Designing a minibinder against peptide deformylase

The target is peptide deformylase from Bacteria candidate phyla.

Target sequence: MALSVLKYPASGLRKKAAPVEKIGEEIFNLVEAMIETMLTEDGLGLAANQVGKDSRIFVLNTTPREEQPQSMAFINPVVLHQEGEVKGEEGCLSFPELYLDIARPEKVRIYAKDLYNEGFILDVAGILARAVMHEMDHLNGILFIDHAADTDRENLQKYLAGLAKEVEVREER

Starting binder sequence: QSSDERQFEQLLDAVENQFPVFASAIRRYLESIEDGDDDVEEDAKQVRQTLVDFTVAIVALIEFLAQ

Computed backbone of the complex, before any changes:
Amino acid sequence: MALSVLKYPASGLRKKAAPVEKIGEEIFNLVEAMIETMLTEDGLGLAANQVGKDSRIFVLNTTPREEQPQSMAFINPVVLHQEGEVKGEEGCLSFPELYLDIARPEKVRIYAKDLYNEGFILDVAGILARAVMHEMDHLNGILFIDHAADTDRENLQKYLAGLAKEVEVREER
Amino acid sequence: QSSDERQFEQLLDAVENQFPVFASAIRRYLESIEDGDDDVEEDAKQVRQTLVDFTVAIVALIEFLAQ
Repeated sequence: MALSVLKYPASGLRKKAAPVEKIGEEIFNLVEAMIETMLTEDGLGLAANQVGKDSRIFVLNTTPREEQPQSMAFINPVVLHQEGEVKGEEGCLSFPELYLDIARPEKVRIYAKDLYNEGFILDVAGILARAVMHEMDHLNGILFIDHAADTDRENLQKYLAGLAKEVEVREER
Repeated sequence: QSSDERQFEQLLDAVENQFPVFASAIRRYLESIEDGDDDVEEDAKQVRQTLVDFTVAIVALIEFLAQ
């Protein structure tokens, strides 16, 4: 069952996720719902914060170019190593139609637990490394707008001003 | 905040996040021993698994500080 994705400036997006202490049925169901939500929204990744949950979990589509996506869950993830720096365009399901150039590591090594509480290490590069770092930020209440380059500042300000007006209109109704 | 400062904070956060998970597993294991519960073996496994997770975070932080 797909979940609702929180949109900026919803307060849940800024909360720091708590570690998962036990991987049981509730976590299994949450991960399945997160994967469904990510794929339905055509997202490359989704953090639990974005669906109003405070668990340290994110999911990724690790084969974004393929018709049959292979999804992975990362529970209590830790970035073990990162190297390089590359600017690239990022979007986010919590900021519809906003795209920014963000600097991220070129390569990332990550440790996490899977749904069966087995630890694994994954080495990723390029777009997947970018996705990992984007989702790790979400778990710490950090949003990609926090990394916006100076050249994107005016575009970002216009976007945020538009959101403020939408909130004012909604509240007046 | 520099890239190195951000990575340090991420690694420190990882250590801080993993410790209570490990501590909780230890408490649960000790309770299962005291109560004579059928779950003693599974609780012992959880202690070992969470110890590995905590150690991974610590080693990653130490390796970062050593560069």

However believable they seem, the structures and binding effects described here are computed predictions, not measurements.

What happens when Gln18Met is made in the first helix of the starting binder?

Result: The mutation is predicted to improve binding, and this mutant becomes the current lead. Gln18 only grazes the target's Asn76 and Val78, whereas Met18 settles against Asn76. A flexible, nonpolar side chain probably fits this patch more closely than a polar amide of similar length.

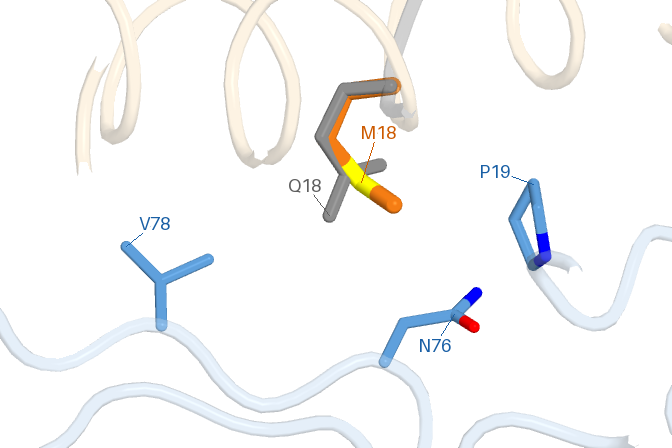
Gln18Met beside target Pro19, Asn76 and Val78, with the old side chain in gray, the new one in orange and target residues in blue. Throughout, dashed lines are the polar contacts of just the one model drawn; only those that persist from model to model count as bonds in the text.

How does Gln7Tyr, near the start of the first helix, affect the current lead?

Result: Predicted binding is about the same, so Gln7 stays. Glutamine rests against the target's Gln82. Tyrosine keeps that contact, leans on target Val79 and hydrogen-bonds to the backbone of Val79, Leu80 and His81, while binder Ser3 gains a hydrogen bond to Gln82. Extra contacts need not add up to a predicted gain.

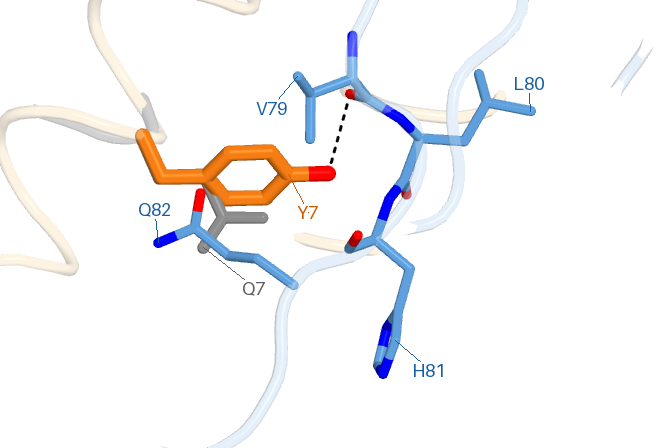
Gln7Tyr with target Val79, Leu80, His81 and Gln82.

What does Leu11Ile do, a turn further along the same helix?

Result: It brings a predicted loss and is dropped. Either side chain merely brushes the target's Val79, and binder Ser3 gains a hydrogen bond to target Gln82, so the contacts do not explain the loss. One possibility is that isoleucine, which branches next to the backbone, sits less comfortably at this point in the helix.

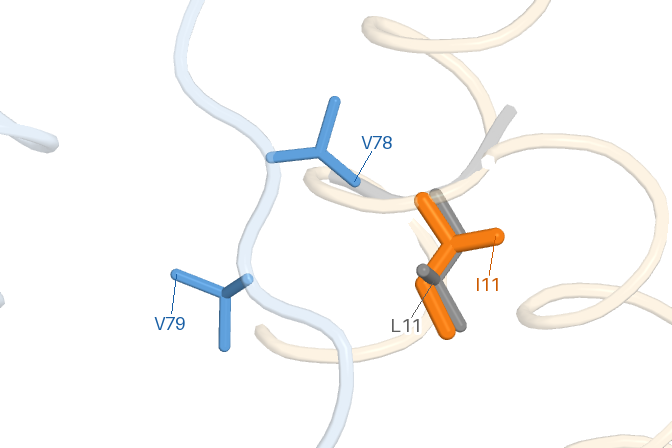
Leu11Ile near target Val78 and Val79.

How does the binder fare with Ala14Val in its first helix?

Result: Predicted binding is far weaker, and Ala14 is retained. Alanine's methyl group lies against the target's Val78. The mutant cannot be placed reliably on the target, so its contacts are unknown. A likely reading is that the helix passes too close to Val78 to leave room for a branched side chain.

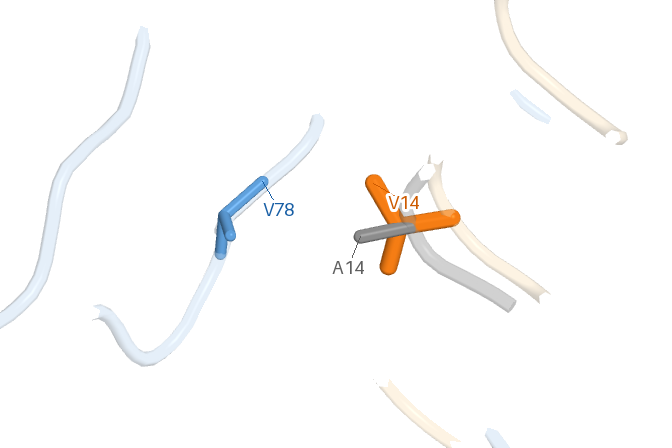
Ala14Val with target Val78.

What follows from Gln49Ser in the binder's second helix?

Result: The predicted effect is positive, and Ser49 joins Met18 in the current lead. Gln49 hydrogen-bonds to the target's Asn117, including its backbone. Serine trades these bonds for one to target Lys113. Its short side chain may suit that partner because it gives up little freedom of movement on bonding.

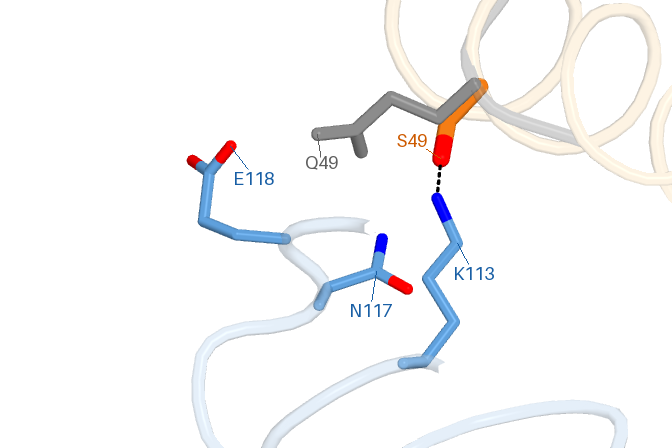
Gln49Ser among target Lys113, Asn117 and Glu118.

What is the effect of Gln46Ser, a turn earlier in that helix?

Result: This mutation is predicted to impair binding and is not kept. Gln46 hydrogen-bonds to the target's Asn117, while serine finds no lasting partner, presumably because it is too short. With position 49 now engaging target Lys113, the link from Gln46 to Asn117 may matter all the more.

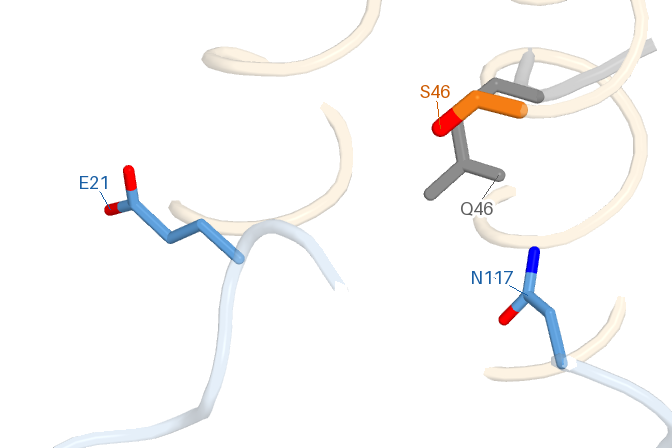
Gln46Ser with target Glu21 and Asn117.

What happens when Gln7Arg puts a positive charge on the first helix?

Result: The predicted effect is neutral, and the current lead stands. Arginine preserves glutamine's contact with target Gln82 and also lies against Val79, hydrogen-bonding to its backbone. Elsewhere, binder Asn17 loses touch with target Pro19. As with tyrosine, reaching more of this target strand brings no clear predicted benefit.

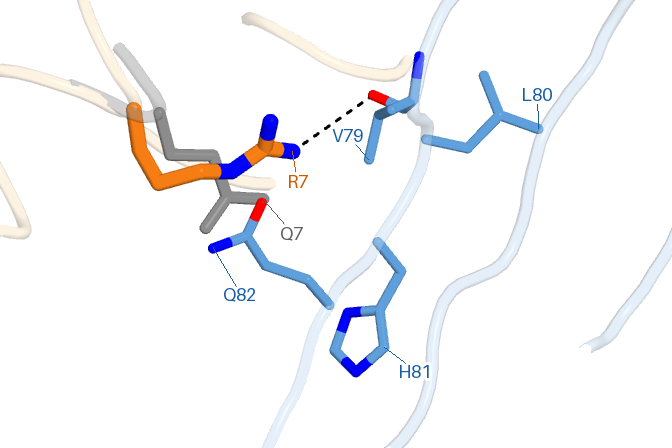
Gln7Arg alongside target Val79, Leu80, His81 and Gln82.

How does Lys45Arg, in the second helix, compare with the current lead?

Result: Predicted binding is essentially unchanged, so Lys45 remains. Neither residue makes a persistent contact with the target. The mutation preserves the positive charge, and arginine's broader hydrogen-bonding group apparently has nothing on the target to engage.

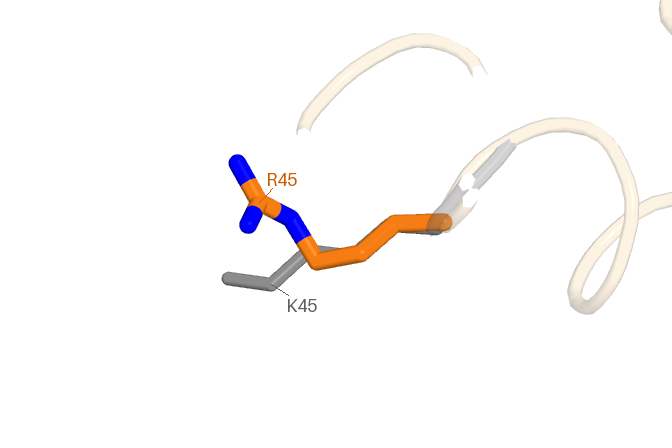
Lys45Arg, with no target residue near enough to be drawn.

What does Asp13Pro do in the first helix?

Result: Predicted binding is weaker, and the mutant is set aside. Asp13 forms a salt bridge with the target's Lys16, whereas proline has no regular partner. Binder Gln7 also shifts from resting on target Gln82 to touching His81 and bonding to the backbone of Leu80 and Gln82. The loss could reflect the missing link to Lys16, proline's tendency to disrupt helices, or both.

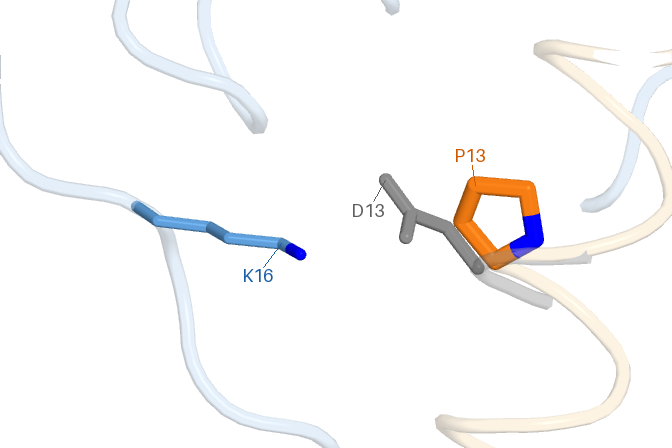
Asp13Pro with target Lys16.

What about Asp13Asn at the same binder position?

Result: There is little predicted change, and Asp13 stays. Asparagine replaces the salt bridge to target Lys16 with a hydrogen bond to the same residue. This suggests that the negative charge is dispensable when a polar contact and a normal helical backbone are preserved.

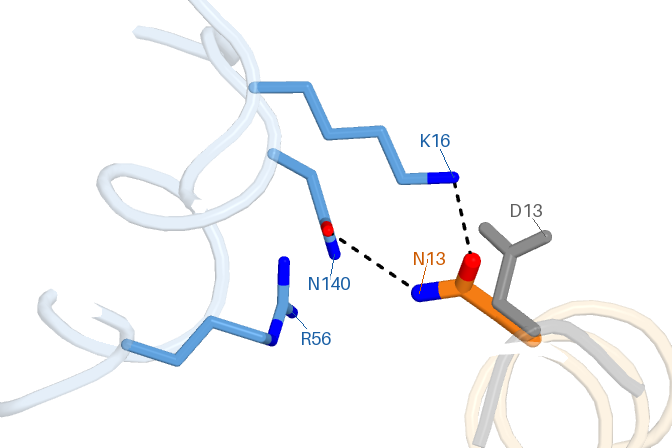
Asp13Asn near target Lys16, Arg56 and Asn140.

How does the first helix respond to Leu11Gln?

Result: Predicted binding holds about level, and Leu11 is kept. Leucine skims the target's Val78 and Val79, while glutamine hydrogen-bonds to the Val79 backbone. Meanwhile, binder Asn17 moves from target Pro19 to Arg56, and binder Val56 loses contact with target Leu80. These changes may offset one another. Unlike isoleucine, glutamine has no branch beside the backbone, which could be why it is tolerated.

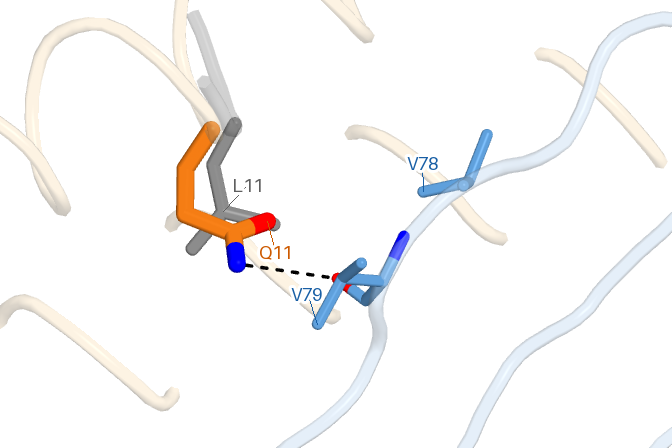
Leu11Gln beside target Val78 and Val79.

What comes of Val56Ile in the second helix?

Result: Neither a clear gain nor a clear loss is predicted, so Val56 remains. Both side chains nestle against the target's Leu80 and Tyr111, although binder Met18 switches from target Asn76 to Val78 in the mutant. This hydrophobic patch seems to accept the extra carbon without rewarding it.

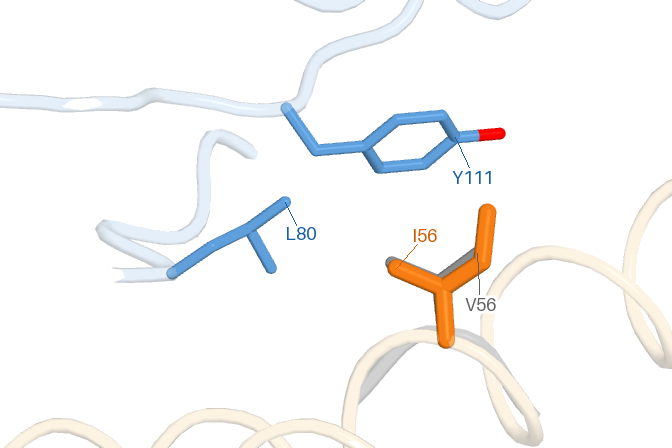
Val56Ile with target Leu80 and Tyr111.

What happens with Val21Lys in the first helix?

Result: The predicted effect is negative, and Val21 is retained. Valine sits against the target's Pro19 and Glu21. Lysine exchanges that packing for a salt bridge to Glu21. Binder Asp13 also loses its salt bridge to target Lys16, binder Asn17 leaves Pro19, and binder Gln7 moves from target Gln82 to backbone hydrogen bonds with Val79 and Leu80. The new charge pair apparently cannot repay the contacts given up.

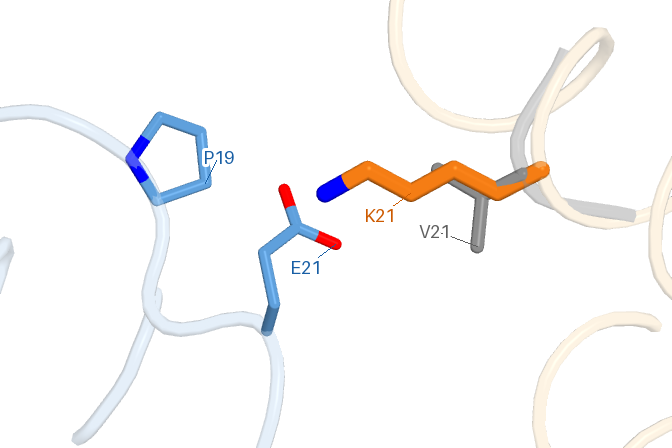
Val21Lys near target Pro19 and Glu21, with the old binder superimposed on the new pose.

How does Asp53Glu, which lengthens an acidic side chain in the second helix, affect the design?

Result: It is predicted to impair binding and is discarded. Asp53 fits against the target's Tyr111 and Lys113, with a hydrogen bond to the tyrosine and a salt bridge to the lysine. Glutamate still touches Lys113 but loses those polar links, bonding to target Asn76 instead. Binder Val56 loses target Leu80, while binder Gln10 gains contacts with target Val79 and Met136. Since the charge is unchanged, aspartate's shorter reach seems to be what counts.

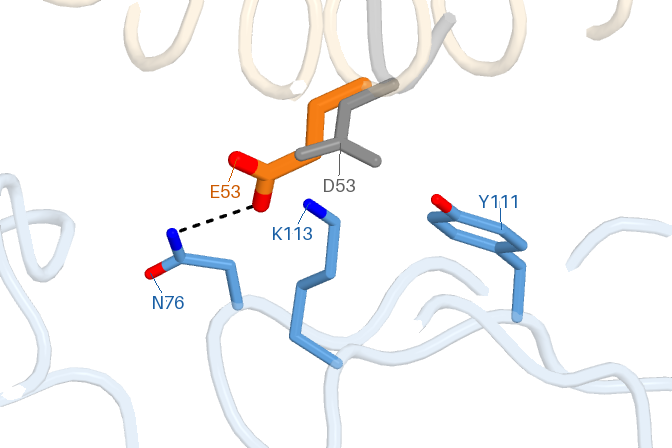
Asp53Glu among target Asn76, Tyr111 and Lys113.

What does Glu9Asp, which shortens an acidic side chain in the first helix, do?

Result: Predicted binding is much as before, and Glu9 stays. Neither side chain holds a contact with the target, which probably explains why length matters little at this position.

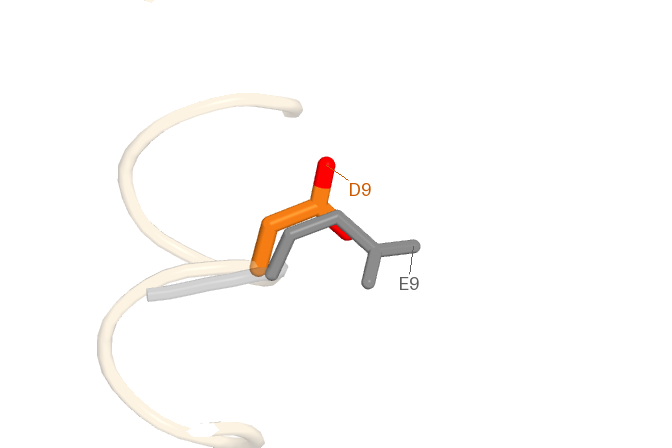
Glu9Asp, with no target residue close enough to show.

What happens when Met18Gln restores the binder's original residue in the first helix?

Result: The reversal gives a predicted loss, so Met18 is kept. Methionine's packing against target Asn76 gives way to a hydrogen bond with that residue's backbone, and binder Asn17 gains contact with target Arg56. Together with the first mutant, this suggests that nonpolar packing is worth more here than a bond from an amide that must first shed water.

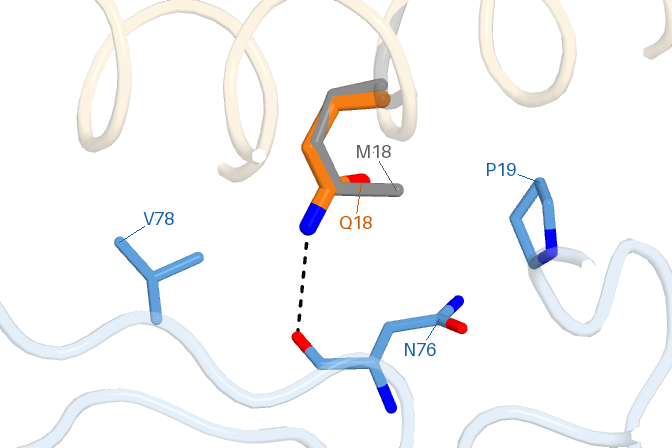
Met18Gln with target Pro19, Asn76 and Val78.

How does Val59Glu, late in the second helix, fare?

Result: No appreciable change in binding is predicted, and the current lead is unaltered. Neither valine nor glutamate engages the target consistently. The position appears to lie outside the interface, where even a switch from nonpolar to charged can have little effect.

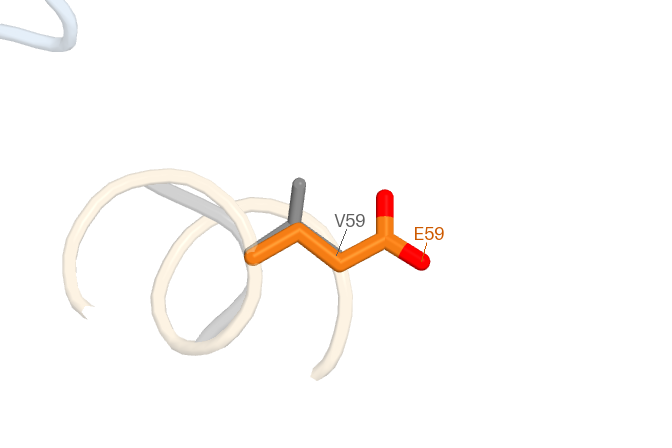
Val59Glu, with no target residue within drawing range.

What is the effect of Asn17Val in the first helix?

Result: Predicted binding is stronger, and Val17 is carried into the current lead. Asn17 lies against the target's Pro19, while valine also meets Arg56 and Val78. Binder Met18 shifts from target Asn76 to Val78, binder Gln10 reaches target Val79, and binder Gln7 trades packing against target Gln82 for a bond to its backbone. Binder Val21 loses contact with target Glu21. The gain plausibly comes from a compact nonpolar group filling the space between Pro19 and Val78.

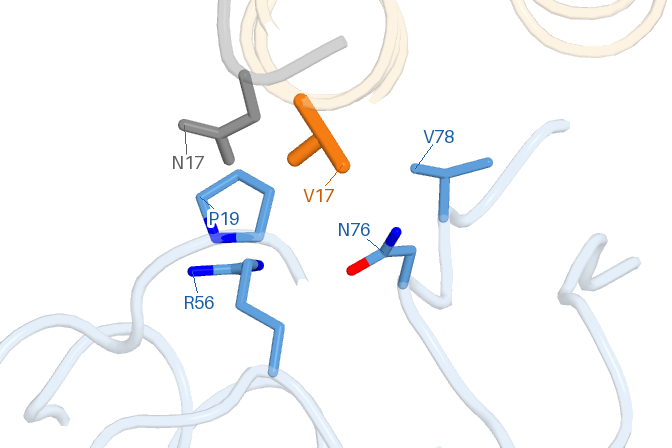
Asn17Val among target Pro19, Arg56, Asn76 and Val78.

What does Arg6Tyr do near the start of the first helix?

Result: It produces a large predicted loss, and Arg6 stays. Arginine makes only glancing contact with the target's Gln82, whereas tyrosine lies against target Met133 and hydrogen-bonds to Asp137. However, binder Val17 loses target Val78, and binder Gln10 loses target Val79. Binder Gln7 returns from backbone bonding to packing against Gln82, and binder Met18 regains target Asn76. Accommodating the ring may pull the helix away from a more favorable seat.

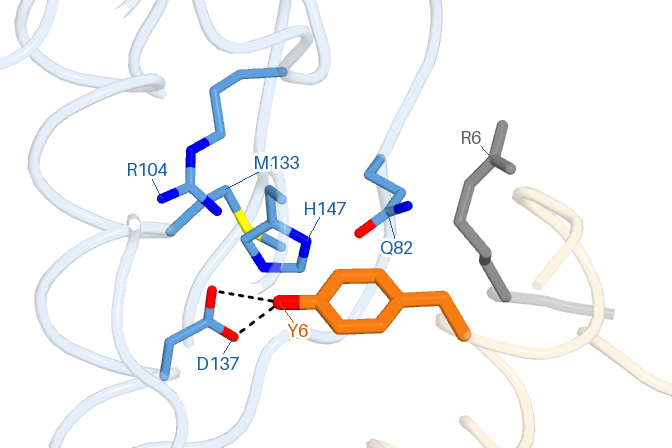
Arg6Tyr with target Gln82, Arg104, Met133, Asp137 and His147.

The best design overall combines Asn17Val, Gln18Met and Gln49Ser. Its predicted binding is far stronger than that of the starting binder, and its interface is modelled with confidence.

Final binder sequence: QSSDERQFEQLLDAVEVMFPVFASAIRRYLESIEDGDDDVEEDAKQVRSTLVDFTVAIVALIEFLAQ

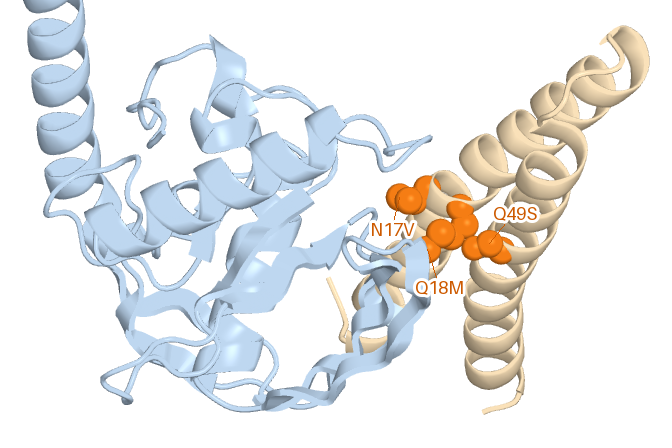
The whole final complex, with the target in pale blue, the binder in pale orange and the side chains changed by Asn17Val, Gln18Met and Gln49Ser as orange spheres.

What does this target want from a binder?

Along the binder's first helix, the predictions favor a closely fitted nonpolar face. That means a small Ala14 against target Val78, a compact Val17 against target Pro19, Arg56 and Val78, a flexible Met18 against target Val78 and Tyr111, and Val21 against target Pro19. The polar positions nearby allow more choice: glutamine, tyrosine and arginine fare alike at binder position 7, as do aspartate and asparagine at position 13.

Along the second helix, they favor polar side chains of well-matched length. Binder Gln46 reaches target Asn117, the short Ser49 bonds to target Lys113, and Asp53 engages both target Tyr111 and Lys113. Beside them, binder Val56 and Ala60 provide nonpolar cover for target Leu80, with Val56 also meeting Tyr111 and isoleucine serving about equally well in its place.

The predictions argue most strongly against valine at binder position 14 and tyrosine at 6. They also disfavor isoleucine at 11, proline at 13, glutamine at 18, lysine at 21, serine at 46 and glutamate at 53. Mutations away from the interface make little predicted difference, and new contacts at its edge appear to be worth less than preserving the fit around the target's Pro19, Val78, Tyr111 and Lys113.